Designing a minibinder against a Methanobacterium protein adenylyltransferase

This site on the protein adenylyltransferase of Methanobacterium subterraneum sets greasy leucine and aromatic side chains among negatively charged aspartates and glutamate. A binder has to cover the first group without leaving the second short of water or polar partners. All structures and binding effects here are computed estimates that await experimental confirmation.

Target sequence: MKREIREQVEKFLEKQDAVVLSYLFGSVAQQRAGKLSDVDLAVYLDETLNSYEKFDLELGLLSDLGDIIGTDRVDLVVMNDAPISLNFEVINANHPLFIRDKDL

Starting binder, 89 residues: RRFRRRIRIAARTLRRHARRVRDDDDDDDRDLIEKVEQLFEIANRGGDSEDDRRALLAMIQELLADPRFNRYPRLRELAERFYVIVQRQ

A model of the two together, with the target as the first chain:
Amino acid sequence: MKREIREQVEKFLEKQDAVVLSYLFGSVAQQRAGKLSDVDLAVYLDETLNSYEKFDLELGLLSDLGDIIGTDRVDLVVMNDAPISLNFEVINANHPLFIRDKDL
Amino acid sequence: RRFRRRIRIAARTLRRHARRVRDDDDDDDRDLIEKVEQLFEIANRGGDSEDDRRALLAMIQELLADPRFNRYPRLRELAERFYVIVQRQ
Repeated sequence: MKREIREQVEKFLEKQDAVVLSYLFGSVAQQRAGKLSDVDLAVYLDETLNSYEKFDLELGLLSDLGDIIGTDRVDLVVMNDAPISLNFEVINANHPLFIRDKDL
Repeated sequence: RRFRRRIRIAARTLRRHARRVRDDDDDDDRDLIEKVEQLFEIANRGGDSEDDRRALLAMIQELLADPRFNRYPRLRELAERFYVIVQRQ
């Protein structure tokens, strides 16, 4: 992902109060070669959101991220509800995009 | 046009959630995931007509009526939300 686009994504996520953490992680799918790239992103959302609020936010994030990145081939993992193995893959890729600096 | 994009995004999101619950050795899960894949294909290829919207709503209702969804209450909730999104278009 280009540096300018990454910076726009990071700034966009910072404005989303409900986004606590965000990561970029790789897809192992090789179908990207010479064609549109899939972009794999992960977010950890505010724990007070219910299932409907999380889904609505997921869809809004996907729409806006698609506009910023310039492709509809964006996959977003909501870490709050993802299997442990998928979250482990996200963390081990270790490409943070945004981490909200909150007092604990 | 943005509404059609939102429908495609919602269908892709439902498909991703369904794929995460799939057990490759369970034929019932395979059939359920195939129904979600067909829903995604129709949502992705459909036009803006009222007939296209009615076809999507009918497929989502058929999916929600499938008793195998009772094992996946979160996936069922997402499908119900997708129905509302399509209905409002």

The binder meets the target through helices 1 and 5. Every change is made in the binder, and each mutant is built from, and compared with, the best design so far.

1. How does D52→A/L78→A affect complex formation? It is predicted to be disfavoured. D52, in helix 3, has no steady target contact, while L78, in helix 5, rests against the target's F55. Alanine offers that ring less hydrophobic surface, which may matter, but the mutant has no reliable pose in which to check.

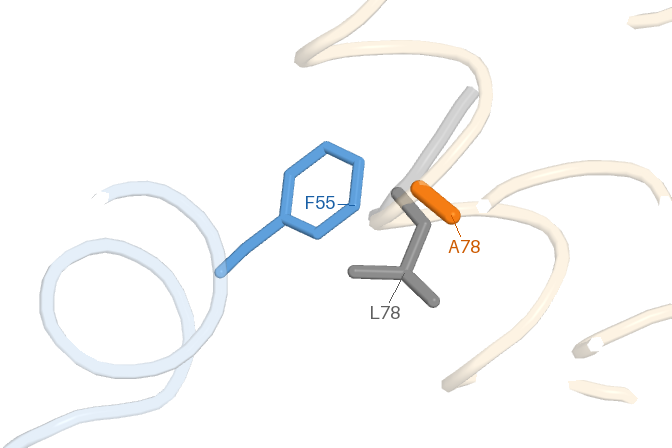
L78→A near the target's F55, overlaid on the earlier pose, with the old side chain gray, the new one orange and target residues blue. The close-ups each come from a single predicted structure, whose polar contacts are dashed; the discussion ignores those that don't recur across predictions.

2. Is R5→K/L78→A favourable or unfavourable for binding? Unfavourable, by prediction. R5, in helix 1, hydrogen-bonds to the target's S63 and forms salt bridges with its D67 and D72. Lysine keeps the charge but has fewer hydrogen-bond donors. Again the binder cannot be placed with confidence. The shared L78→A is a suspect, though neither mutant tests it alone.

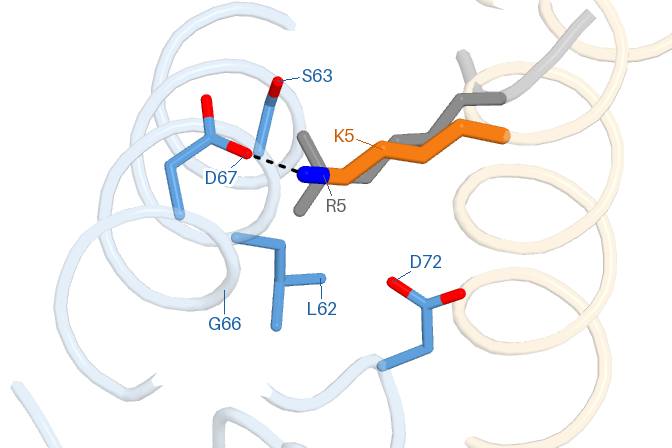
R5→K beside the target's S63, D67 and D72.

3. Is the interaction likely to be reinforced by T13→A/R20→N? Yes, the prediction is for a large gain. In helix 1, T13 lies against the target's F55, E58 and L59, and R20 against its V77, P83 and L86. The smaller A13 keeps F55, and N20 keeps P83. Nearby, the binder's R15 gains a salt bridge to the target's D38, while its R16 leaves the target's E58 and L76 for V77. Trimming both side chains may let the helix settle better, and alanine suits a helix, but the credit cannot be divided. Both changes are carried forward.

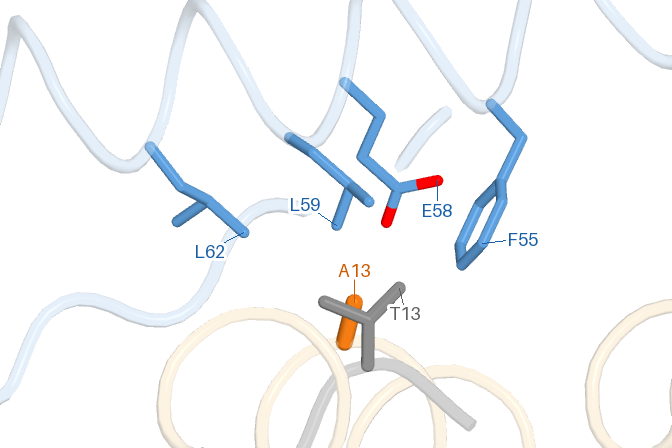
T13→A among the target's F55, E58, L59 and L62.

4. Does the I9→Y/R81→I mutant retain less affinity than the best design so far? Yes, it is predicted to retain far less. I9, in helix 1, nestles against the target's L59, L62 and S63, and tyrosine loses L59. In helix 5, I81 touches the target's Y52 and F55 just as R81 does. The binder's R6 gains contacts with the target's D56 and L59, but its R5 loses the salt bridge to D72, and its R12 and R15 lose theirs to D38. The bulky ring may be nudging helix 1 out of place.

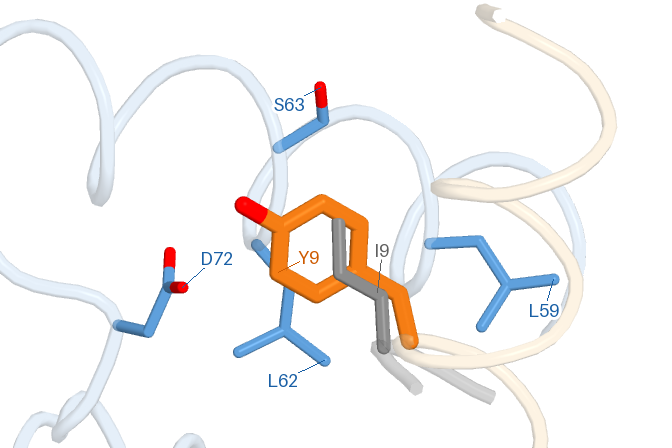
I9→Y beside the target's L59, L62 and S63.

5. Would ordering H17→F/N20→T give me a better binder? No, one predicted to be much worse. In helix 1, H17 hydrogen-bonds to the target's E58 and N20 touches its P83. Phenylalanine cannot donate that bond, and threonine branches close to the backbone, which helices tend to dislike. Either could contribute, and no dependable pose emerges to tell them apart.

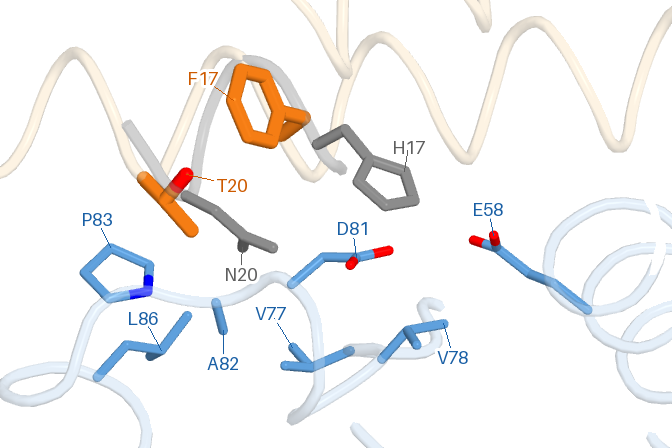
H17→F/N20→T overlaid on the earlier pose, near the target's E58, V77 and P83.

6. What does I9→V/R74→K do to complex formation? It is predicted to be disfavoured. V9 keeps the target's L59, L62 and S63, and K74, in helix 5, keeps the salt bridge to the target's D81. Elsewhere, the binder's R5 loses a hydrogen bond to the target's S63, while its R12 gains one to the backbone of the target's V74. These small shifts do not clearly explain the decline.

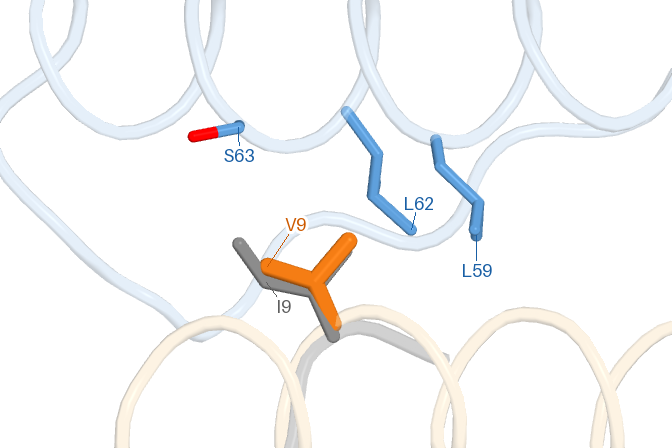
I9→V beside the target's L59, L62 and S63.

7. Does R5→K/Y72→R help or hinder binding? Neither; it looks neutral in the prediction. K5 keeps the salt bridge to the target's D67 but gives up S63 and D72, and the binder's R8 also lets go of D72. Binder position 72, in a loop, has no steady contact before or after. Some polar links at this end of helix 1 seem dispensable.

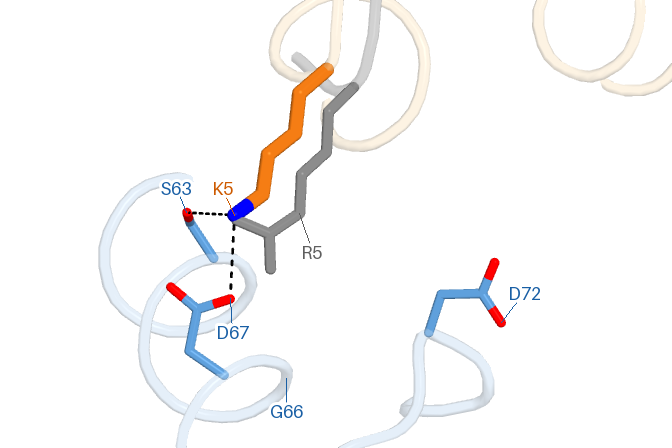
R5→K near the target's S63, D67 and D72.

8. Is E77→F/L78→A likely to strengthen the interaction? Yes, it is predicted to be reinforced. In helix 5, E77 hydrogen-bonds to the target's S51, whereas F77 lies against its S51, Y52 and F55. A78 still reaches F55. Replacing a carboxylate with a ring plausibly suits this aromatic patch. Since L78→A also appears in two poorer mutants, phenylalanine is the likelier source of the gain, though it may need the room that alanine leaves. Both changes are carried forward.

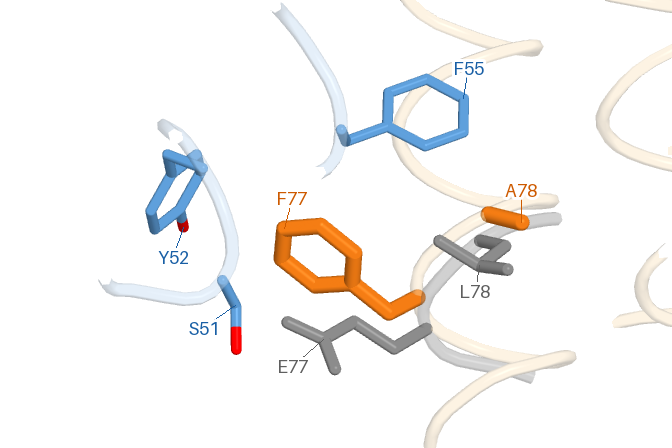
E77→F/L78→A beside the target's S51, Y52 and F55.

9. Does the R53→K/P73→D mutant hold less affinity than the best design so far? No, it is predicted to hold about the same. Neither position 53, in helix 3, nor position 73, in helix 5, touches the target steadily with either side chain, which probably explains the indifference. The binder's R12 picks up a contact with the target's R73, to no evident benefit.

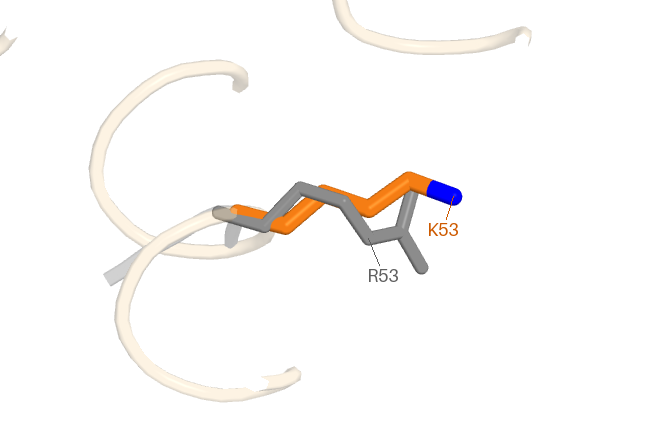
R53→K, with no target residue close enough to be drawn.

10. Would I get a better binder from I9→T/I85→Y? No, the prediction is for a far worse one. T9 keeps the target's L59 and L62 but loses S63, and brings a hydroxyl to a greasy spot. I85, in helix 5, only grazes the target's L59, whereas Y85 meets its Y52, F55 and L59 and hydrogen-bonds to its D56. The binder also adopts a different pose, so the added contacts may come at the expense of the overall fit.

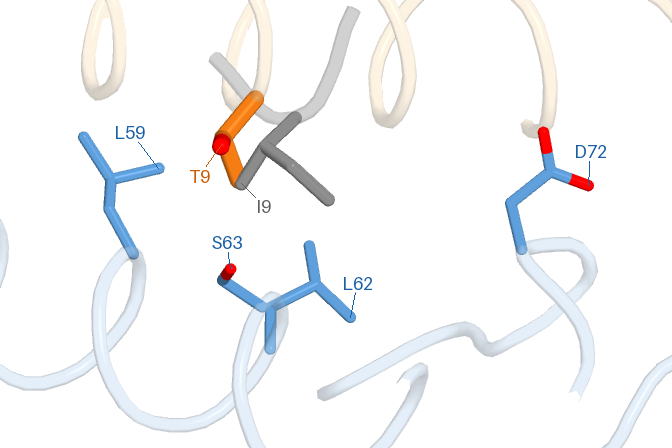
I9→T beside the target's L59, L62 and S63.

11. How does complex formation fare with R12→H/R16→Y? It is predicted to be strongly disfavoured. In helix 1, R12 forms a salt bridge with the target's D38 and hydrogen-bonds to the backbone of its D72. R16 pairs with the target's D75 and leans on its V77. The mutant has no trustworthy pose, but two largely uncharged rings are presumably poor substitutes for long cations facing aspartates.

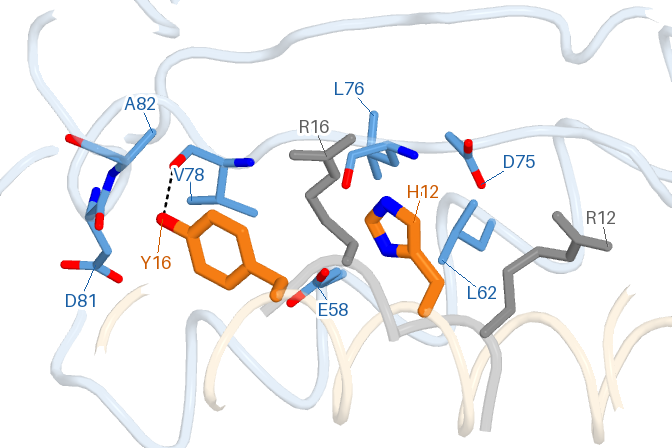
R12→H/R16→Y near the target's E58, D75 and L76.

12. Is R16→K/N20→Q favourable for binding? No, it is predicted to be very unfavourable, and the pose is left uncertain. Lysine preserves the charge that R16 offers the target's D75, but lacks the flat guanidinium group. Glutamine lengthens the side chain that touches the target's P83. Precise shape may matter at one or both positions, since even this conservative pair is costly.

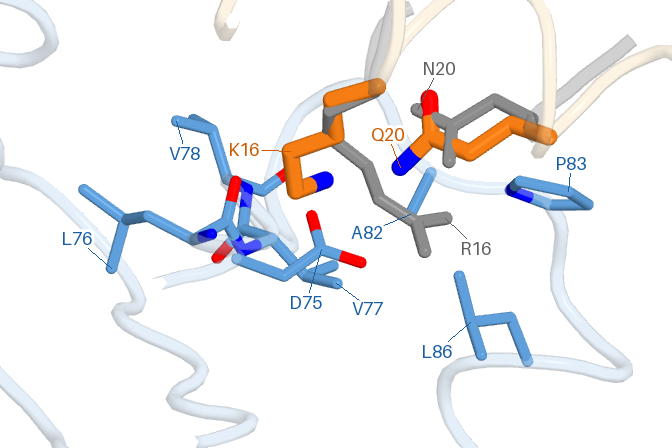
R16→K/N20→Q overlaid on the earlier pose, near the target's D75, V77 and P83.

13. Is the interaction likely to gain from R5→K/R74→N? No, it is likely left as is. K5 holds the target's S63 and D67 but not D72, and N74 touches the target's D81 without a salt bridge. The binder's R8 and A13 lose the target's D72 and F55 respectively, while its R12 gains L62. The charge at binder position 74 appears optional, so the poorer showing of I9→V/R74→K remains unexplained.

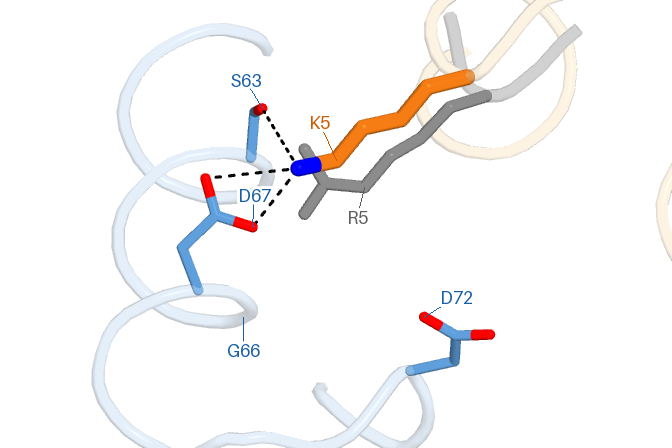
R5→K with the target's S63, G66, D67 and D72.

14. Does I9→G/D23→N leave less affinity than the best design so far has? Yes, far less is predicted. Glycine removes the side chain that covers the target's L59, L62 and S63, and it tends to loosen a helix. D23, further along helix 1, merely brushes the target's P83 and L86. That makes glycine the likelier cause, although no firm pose is available to support this.

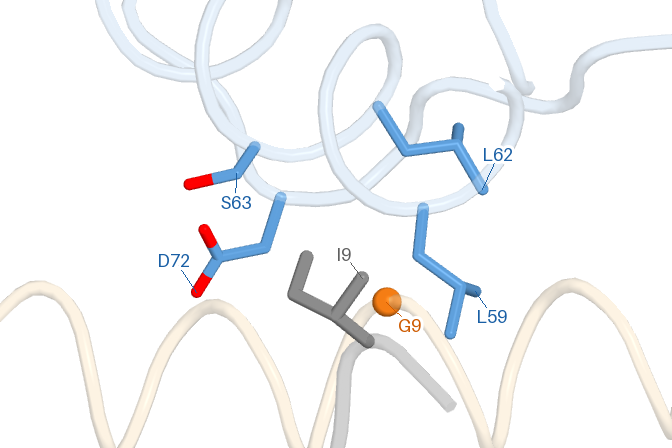
I9→G beside the target's L59, L62 and S63.

15. Would ordering R5→K/I9→V improve on the binder I have? No, it is predicted to be equivalent. K5 keeps the target's S63 and D67 while losing D72, and V9 keeps all of isoleucine's partners. The binder's R12 gains the target's L62, and its A13 loses F55. Valine, still branched and hydrophobic, seems adequate here, so it is unlikely to account alone for the decline with I9→V/R74→K.

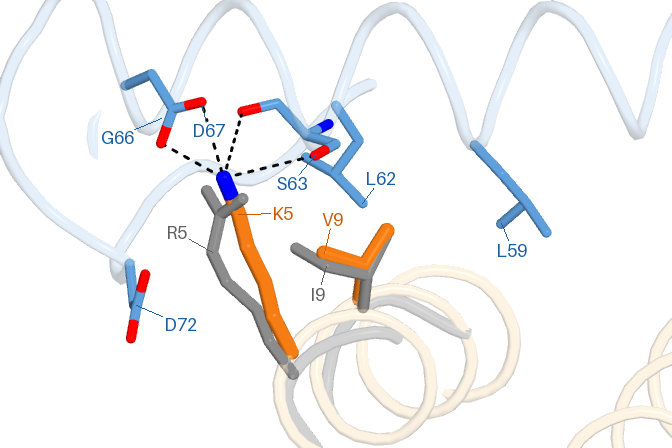
R5→K/I9→V along the target's L59, L62, S63 and D67.

16. What happens to complex formation with R8→H/R81→W? It is predicted to be heavily disfavoured, with no convincing pose. R8, in helix 1, forms a salt bridge to the target's D72, and R81 lies across the target's Y52 and F55. Other mutants lose that bridge at little cost, which casts suspicion on tryptophan, perhaps too bulky beside the binder's F77.

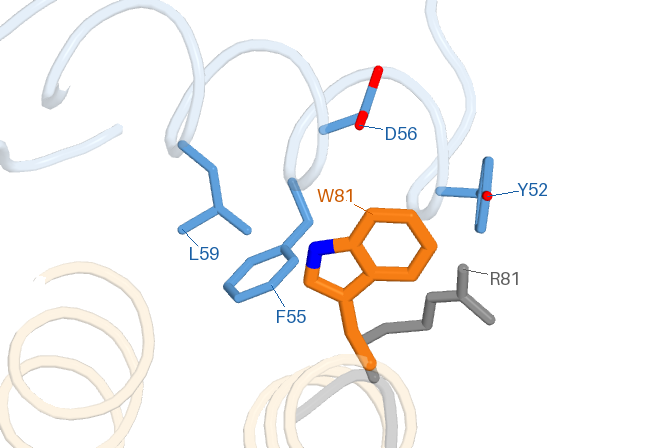
R81→W near the target's Y52, F55, D56 and L59.

17. Is H17→T/R81→L good or bad for binding? Very unfavourable, by prediction. T17 makes no steady target contact, so the hydrogen bond to the target's E58 is gone. L81 still meets the target's Y52 and F55, but the binder's F77 loses F55. The missing bond may be responsible, or leucine may be unable to replace arginine, whose charge can interact favourably with aromatic rings.

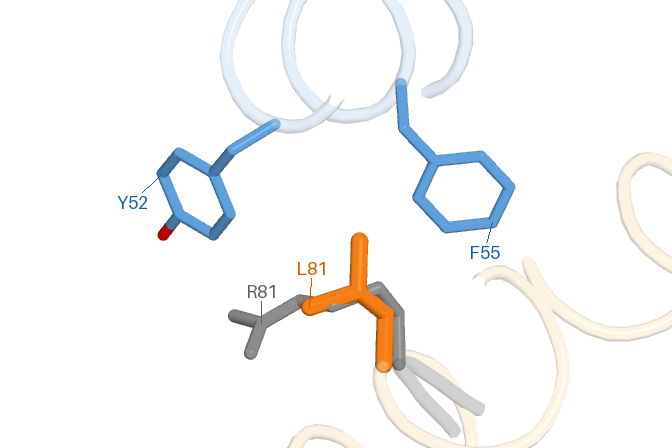
R81→L beside the target's Y52 and F55.

18. Is the interaction likely to be reinforced by R5→K/Q61→E? No, it is predicted to stay much as it is. K5 retains a hydrogen bond to the target's S63 and the salt bridge to its D67, while losing the S63 backbone and D72. Position 61, in helix 3, has no steady target contact as either residue. Lysine again seems sufficient at position 5.

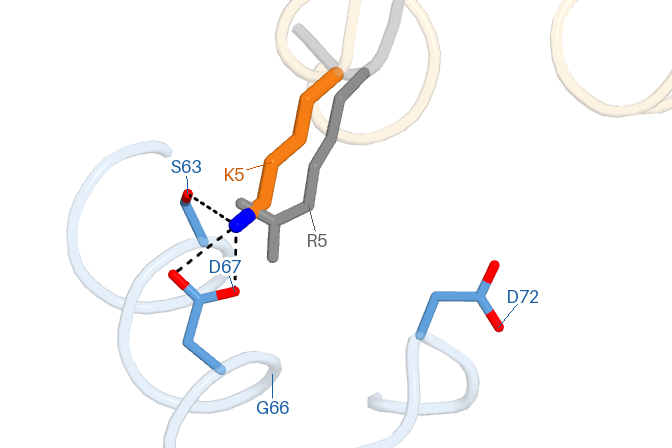
R5→K facing the target's S63, D67 and D72.

The best design overall is mutant 8, which carries T13→A/R20→N/E77→F/L78→A. It is predicted to bind far better than the starting design, with a confidently modelled interface.

Final sequence: RRFRRRIRIAARALRRHARNVRDDDDDDDRDLIEKVEQLFEIANRGGDSEDDRRALLAMIQELLADPRFNRYPRLRFAAERFYVIVQRQ

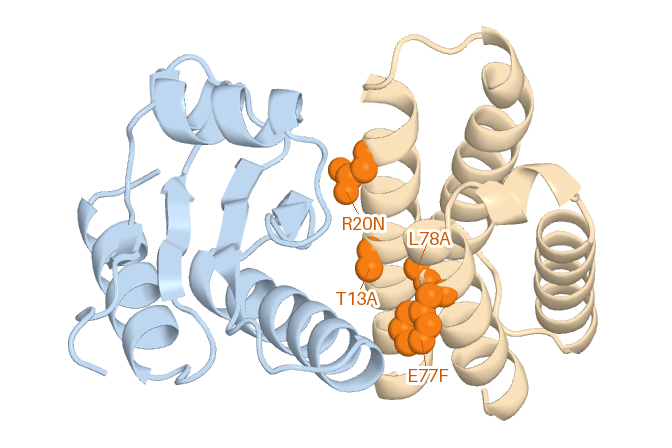
The whole final complex, with the target pale blue, the binder pale orange and the side chains that differ from the start as orange spheres.

What does this target want from a binder? Along helix 1, the predictions favour a compact, branched hydrophobe at position 9, isoleucine or possibly valine, against the target's L59 and L62. They favour the small pair A13 and N20, facing the target's F55 and P83, and histidine at 17 for its E58. Arginines at binder positions 12, 15, 16 and 19 meet the target's D38 and D75, although 15 and 19 are never varied. On helix 5, the predictions favour F77 with A78, and arginine at 81, over the target's Y52 and F55. There is more freedom at binder position 5, where lysine serves, and at 74, where asparagine is tolerated.

The predictions argue against glycine, threonine or tyrosine at binder position 9, tyrosine at 85, hydrophobic replacements for R81, L78→A without F77, and disturbing R12, R16, H17 or N20. Because every mutant carries two changes, each of these warnings is an inference from a pair.